Biochemist: The target is a plasmid stabilization protein from an unclassified Bacteroidota bacterium, possibly just one domain of it.
Target sequence: MRIILRIKAQKSISDIAEYIENNGFPGTALSFIARIEKFTESLVIFPNKYPICRQQKFTKRSYRCAVFESDYIFVFKAVNNQLIIYNIIHSKRLK
Starting design, an 86-residue minibinder: MREELRRKVERVLEERGGEGEEDVIDFFREMLDRIVEMMEENPGSFLLYIARLASEEFKAPKDSRFQMKIIRLATKVLEELEEEEQ

The predicted pose of the binder on its target:
Amino acid sequence: MRIILRIKAQKSISDIAEYIENNGFPGTALSFIARIEKFTESLVIFPNKYPICRQQKFTKRSYRCAVFESDYIFVFKAVNNQLIIYNIIHSKRLK
Amino acid sequence: MREELRRKVERVLEERGGEGEEDVIDFFREMLDRIVEMMEENPGSFLLYIARLASEEFKAPKDSRFQMKIIRLATKVLEELEEEEQ
């Protein structure tokens, strides 16, 4: 199964990493990006174990939500032998 | 398609390359063929691919600030490509 991050998701990773760097250390930001990569690989194994997102804007499209490290939500869908990640959102910003 | 994408990346490097960022730009130019090939094959992996190149390539400094500068410039490349498609 091929992993595809939409541009929005890639920009979200960069924005979060920049925030971590600005409020801490660049090594911490780089570690975050490395853990994101590993988590996306783990999503491919059993994508259907994650629930459909409860937010109406995502439920309409059958997007799934996976919680990463308590604070981040991956919004994704597995279709046509592809795992498509639409966004990565801080849980406090998700409404 | 490959040549057009290469020209777009080079334009971003020229426009966003500032004083004190010459080492970051040199990294992108040295890796340009790999970068363009990756963007053609799977643009959805671009940022993660760049992060891996910055951390693992033998010529990249083992400086986290340098690696973060590379990631920020890569993000500007993504933004430029997105804007041209609209």
Where does the binder sit?

Structural biologist: A loop lies against the target's first strand, around R2 to L5, while the binder's third and fourth helices cover target helices running from roughly I7 to E37. All the structures and binding outcomes here are computed, and none is measured.

Biochemist: The first round changes binder M to I at position 68. What happens?

Structural biologist: M68, in the fourth helix, rests against target A17, E21, P26, A29 and L30. With isoleucine, predicted binding is far weaker, and no reliable placement emerges. The shorter, branched side chain may fit poorly in this version of the interface.

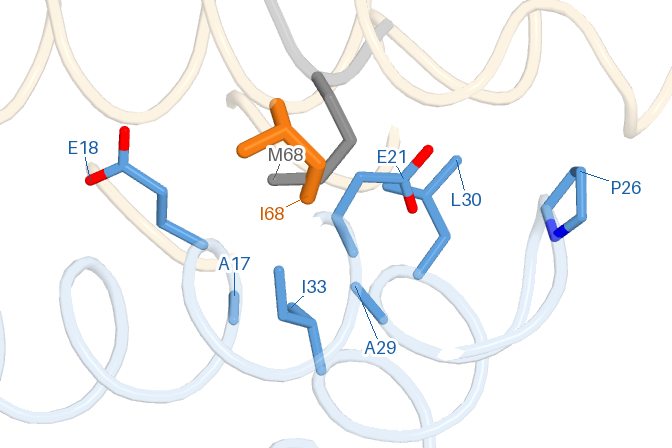
M to I at position 68 near target A17, E21, P26, A29 and L30, with the old side chain gray, the new one orange and target residues blue. These views use one predicted model apiece and draw its polar contacts as dashes; the description keeps to bonds found in a majority of the models.

Biochemist: What about G to F at position 44 with T to E at position 75?

Structural biologist: The loop's G44 makes a backbone hydrogen bond with target L5, and T75 hydrogen-bonds to target S14. The pair ranks far lower, with no dependable pose. Either a ring crowding the strand or a charge against the helix could be responsible.

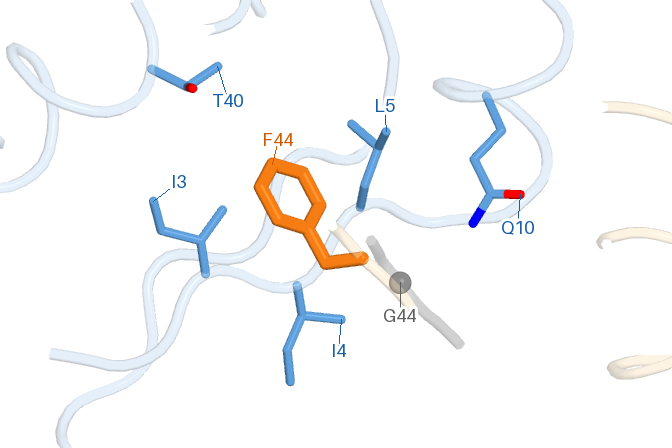
G to F at position 44, with target I3, I4, L5, Q10 and T40.

Biochemist: And L to Q at position 48?

Structural biologist: L48, in the third helix, touches target L5 and E37. Predicted affinity is much lower, and the binder's placement becomes uncertain. A polar amide probably suits this largely hydrophobic patch poorly.

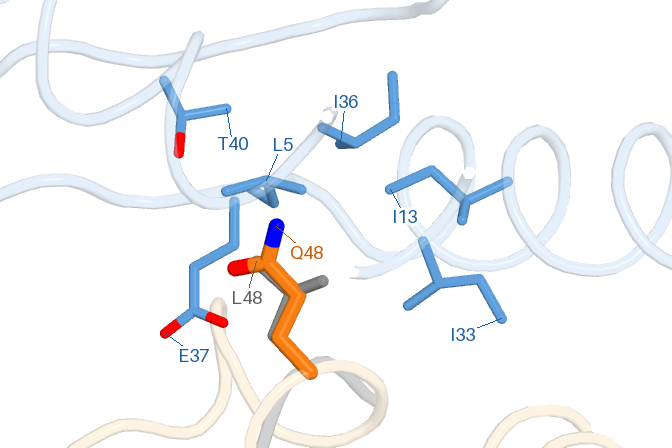
L to Q at position 48, with target L5, I13, I33, I36 and E37.

Biochemist: Next is G to A at position 44 with S to D at position 64.

Structural biologist: G44 has its backbone bond to target L5, and S64, in the fourth helix, touches target P26. This ranks lower. A44 meets target I4 and bonds to Q10 through its backbone, but the L5 bond is gone. D64 touches target P26, G27 and L30. Losing the strand pairing may be the cost, though the aspartate could contribute.

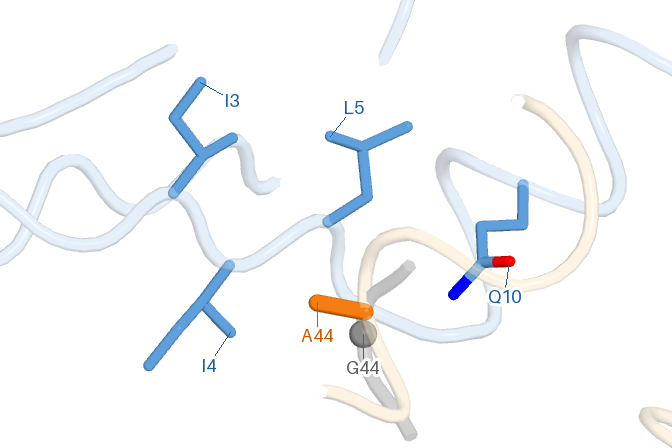
G to A at position 44, with target I3, I4, L5 and Q10.

Biochemist: How about R to K at position 52, S to G at position 64 and M to Y at position 68?

Structural biologist: R52 forms a salt bridge with target E37, S64 touches target P26, and M68 lies between the target helices. Predicted binding is much weaker, without a trustworthy pose. Tyrosine may be too bulky, or glycine may loosen the helix; their effects can't be separated.

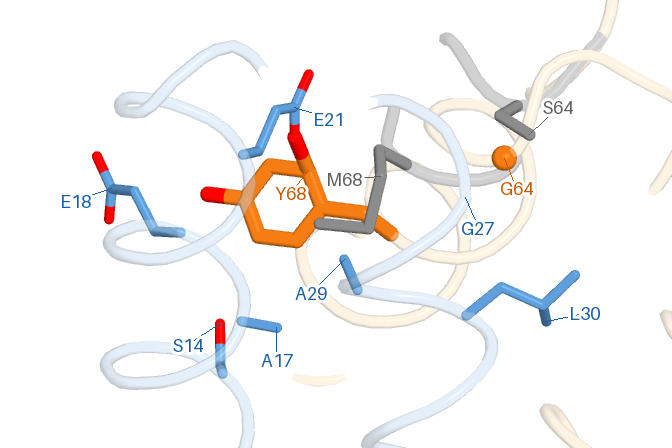
M to Y at position 68 and S to G at position 64, with target A17, E21, G27, A29 and L30.

Biochemist: What does G to I at position 44 do?

Structural biologist: It replaces the glycine paired with target L5, and the design ranks far lower. No convincing complex forms. This isolates the position, and together with the alanine and phenylalanine variants suggests the loop needs glycine's small size or backbone freedom.

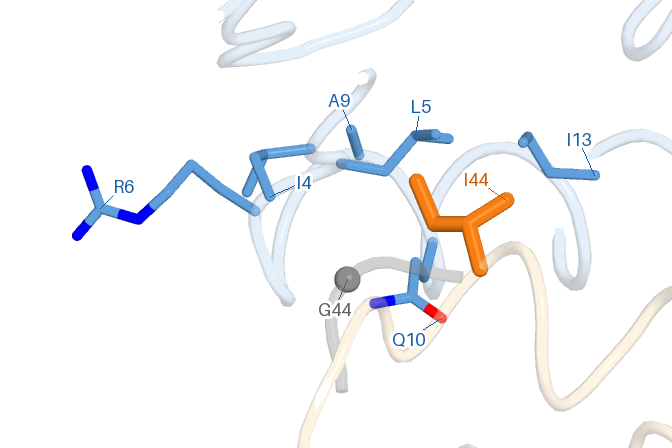
G to I at position 44, laid onto the earlier design's pose, with target I4, L5, A9, Q10 and I13.

Biochemist: Then F to L at position 46?

Structural biologist: F46, in the third helix, only grazes target Q10. Predicted affinity is lower. L46 has no lasting target contact, binder P43 and L47 lose their backbone bonds to target Q10, and M68 leaves target P26. New contacts, L48 with target I36 and S64 with target E21, don't compensate. The ring may hold this stretch of backbone in position.

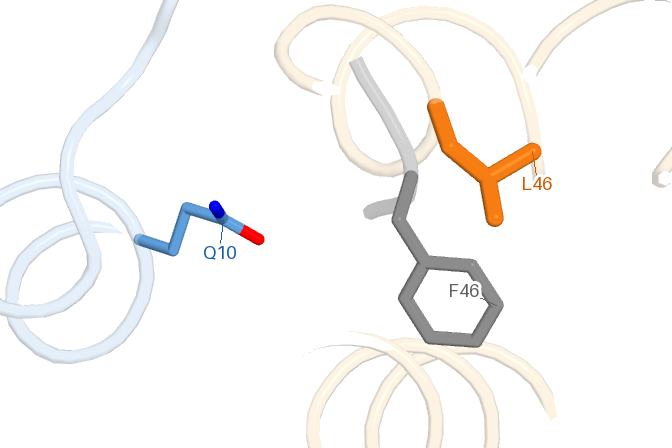
F to L at position 46, with target Q10.

Biochemist: Now R to K at position 72 and E to D at position 79.

Structural biologist: Both are in the fourth helix, where R72 forms a salt bridge with target E21 and E79 touches target K11. The pair ranks higher and becomes the running best. K72 keeps the bridge and adds target E18, while D79 forms a bridge with K11, which binder L78 now touches too. The shorter side chains probably place the same charges better, though neither is tested alone.

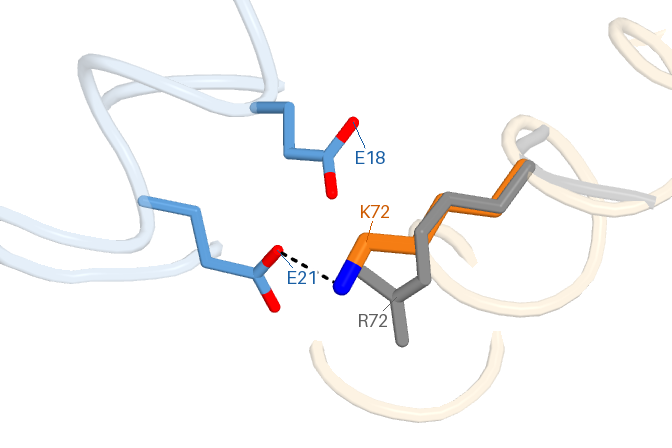
R to K at position 72, with target E18 and E21.

Biochemist: From there, L to V at position 47, L to F at position 48 and E to I at position 82?

Structural biologist: In the running best, L47 touches target Q10, I13 and S14, L48 touches target E37, and E82 touches target I7 and bridges to K11. Predicted binding is stronger, so all three carry forward. F48 spreads across target L5, I13, I33, I36 and E37. V47 gives up S14 but keeps its backbone bond to Q10, and I82 keeps only I7.

Elsewhere, binder A51 reaches target I33, and S64 and R65 reach target E21, while binder E41 and N42 let go of target R2 and I3. Filling the hydrophobic patch with a ring is a plausible source of the gain, but the credit belongs to the set.

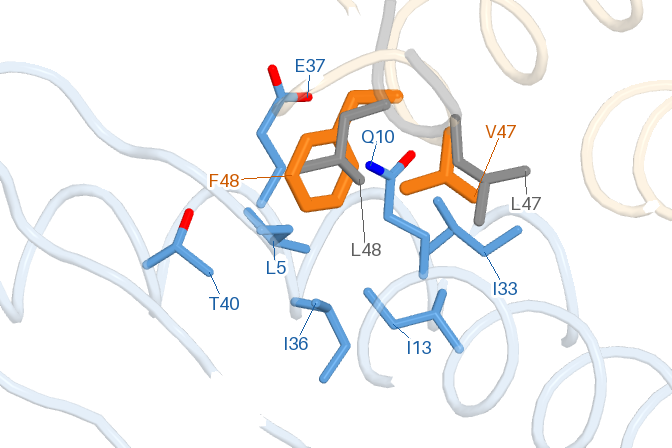
L to F at position 48 and L to V at position 47, with target L5, Q10, I13, I33, I36 and E37.

Biochemist: What about F to H at position 48?

Structural biologist: F48 covers that patch around target L5, I13, I33 and I36. Histidine ranks far lower and leaves the pose unresolved. As with glutamine, polarity is the likely problem, so a ring alone seems insufficient.

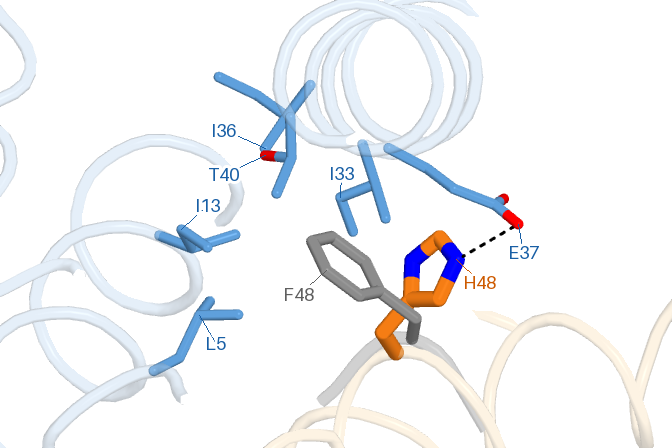
F to H at position 48, with target L5, I13, I33, I36 and E37.

Biochemist: Take R to M at position 65, K to I at position 72 and D to F at position 79.

Structural biologist: R65 touches target E21 and bonds to it through the backbone. K72 now bridges to target D15 and E18, and D79 to target K11. Predicted affinity is far lower. M65 hardly reaches E21, while I72 still touches E18 and F79 touches target I7 and K11, without salt bridges. Binder A51, M68 and T75 lose contacts too. Hydrophobic contact apparently can't replace charge pairing along this edge.

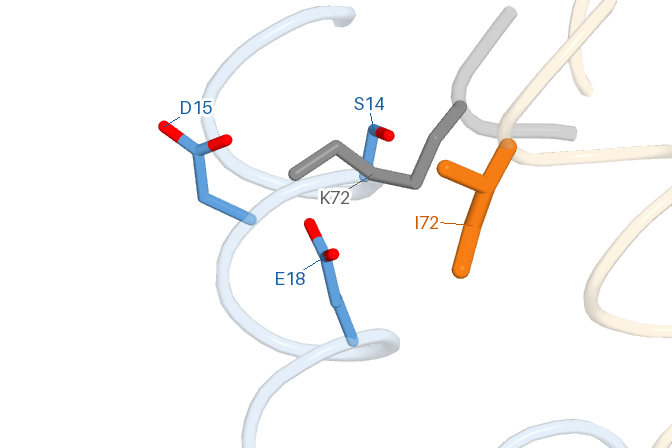
K to I at position 72, with target S14, D15 and E18.

Biochemist: And R to K at position 52, S to K at position 64 and I to L at position 71?

Structural biologist: R52 bridges to target E37, S64 hydrogen-bonds to target E21, and I71 touches target I33. The combination ranks lower. K52 keeps the bridge, but K64 lies against target E21, P26 and G27 without the hydrogen bond, and L71 trades I33 for target S14. T75 gains a bond to S14, while R65 and Q67 lose contact with target E21 and L30. The fourth helix may be seated less well.

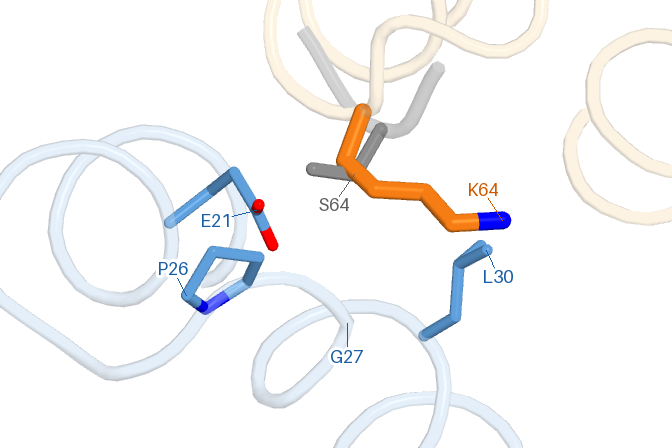
S to K at position 64, with target E21, P26, G27 and L30.

Biochemist: What does S to P at position 64 give?

Structural biologist: The serine hydrogen-bonds to target E21. With proline, predicted binding is about the same, and the running best stays. P64 and R65 touch target P26, perhaps offsetting lost contacts with target I33, E21 and E18. That hydrogen bond seems dispensable.

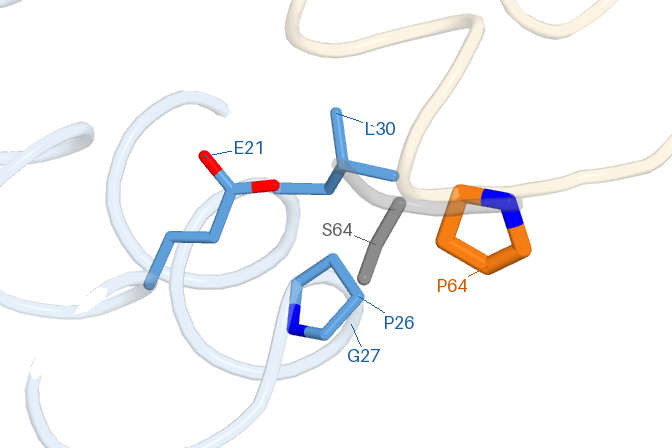
S to P at position 64, with target E21, P26, G27 and L30.

Biochemist: Next, F to R at position 48 with T to R at position 75.

Structural biologist: F48 occupies the hydrophobic patch, and T75 sits against target Q10, K11 and S14. Predicted binding is far weaker, with no settled placement. R48 would bury a charge, and R75 would put bulk and positive charge beside target K11. Either could account for it.

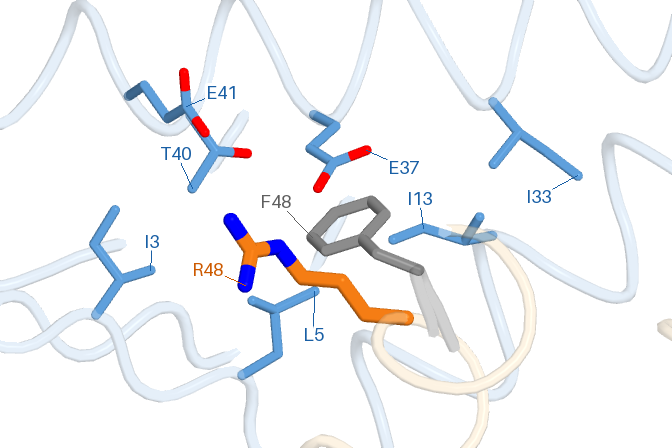
F to R at position 48, with target L5, I13, I33, E37 and T40.

Biochemist: How does T to V at position 75 fare?

Structural biologist: T75 touches target Q10, K11 and S14, without its original hydrogen bond in this design. Valine ranks higher and gives a new running best. It keeps the same neighbours, and binder S64 gains target P26. Swapping a hydroxyl for a methyl preserves the shape and probably avoids burying an unpaired polar group.

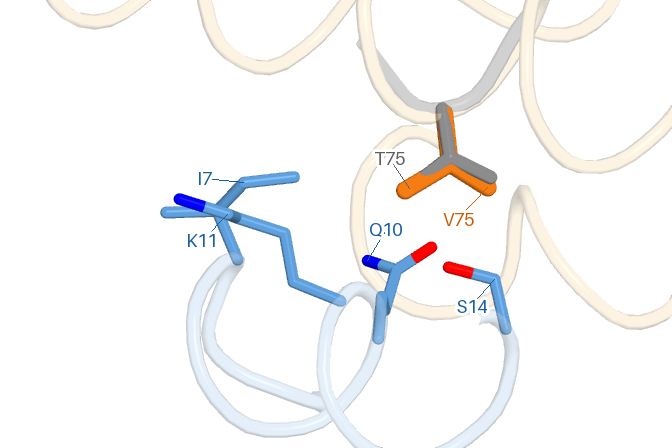
T to V at position 75, with target I7, Q10, K11 and S14.

Biochemist: Then V to Y at position 47, P to V at position 61 and V to Y at position 75?

Structural biologist: V47 contacts target Q10 and I13, the loop's P61 just brushes target P26, and V75 lies against target Q10, K11 and S14. Predicted affinity is much lower, and no credible pose appears. Tyrosines may overfill these close contacts, although losing the proline could also matter.

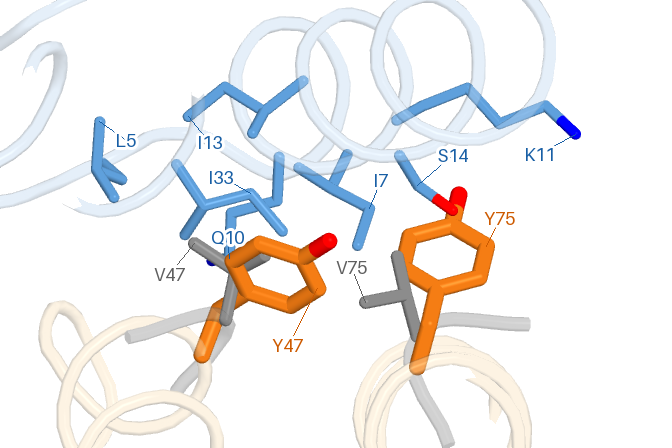
V to Y at positions 47 and 75, with target I7, Q10, K11, I13 and S14.

Biochemist: And M to I at position 68, in this background?

Structural biologist: M68 now touches target A17, E18, E21 and A29. The variant ranks about level, so methionine stays. I68 keeps those contacts and adds target L30. The contacts don't explain why this change is so costly in the starting design; perhaps the improved interface elsewhere now holds the binder in place.

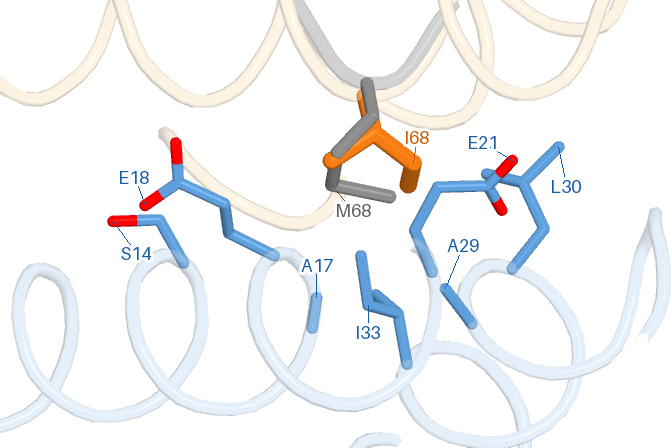
M to I at position 68, with target A17, E18, E21, A29 and L30.

Biochemist: Which design is best overall?

Structural biologist: The one carrying V47, F48, K72, V75, D79 and I82. It ranks far higher than the start, and its interface is predicted with confidence.
Final sequence: MREELRRKVERVLEERGGEGEEDVIDFFREMLDRIVEMMEENPGSFVFYIARLASEEFKAPKDSRFQMKIIKLAVKVLDELIEEEQ

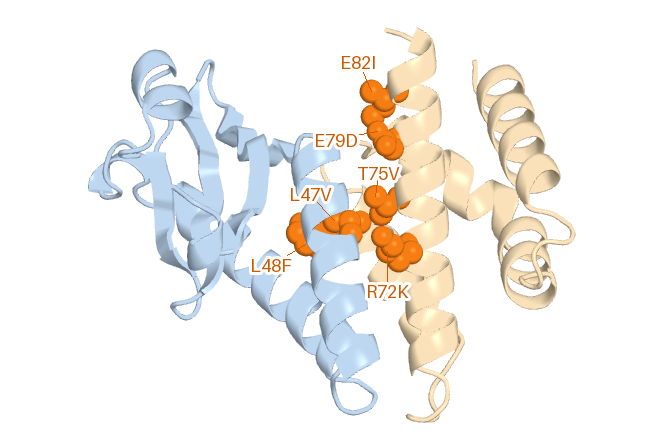
The whole final complex, with the target pale blue, the binder pale orange and side chains that differ from the start as orange spheres.

Biochemist: So what does this target want from a binder?

Structural biologist: The predictions favor a hydrophobic centre with paired charges around it. Binder position 48 suits a nonpolar ring over target L5, I13, I33 and I36, supported by V47, A51 and I71. Position 75 suits a small nonpolar side chain, and I82 covers target I7. Position 68 favors methionine, with isoleucine tolerated only in the improved design.

Glycine at 44 pairs with the target strand, and F46 seems to support backbone bonding to target Q10. Around the edge, the favored design sets R52 against target E37, K72 against target D15 and E18, and D79 against target K11.

The predictions argue against side chains at 44, polar groups at 48 and stripping the edge charges. Bulky or charged residues at 75 and tyrosine at 47 or 68 also look unfavorable, though those appear only alongside other changes.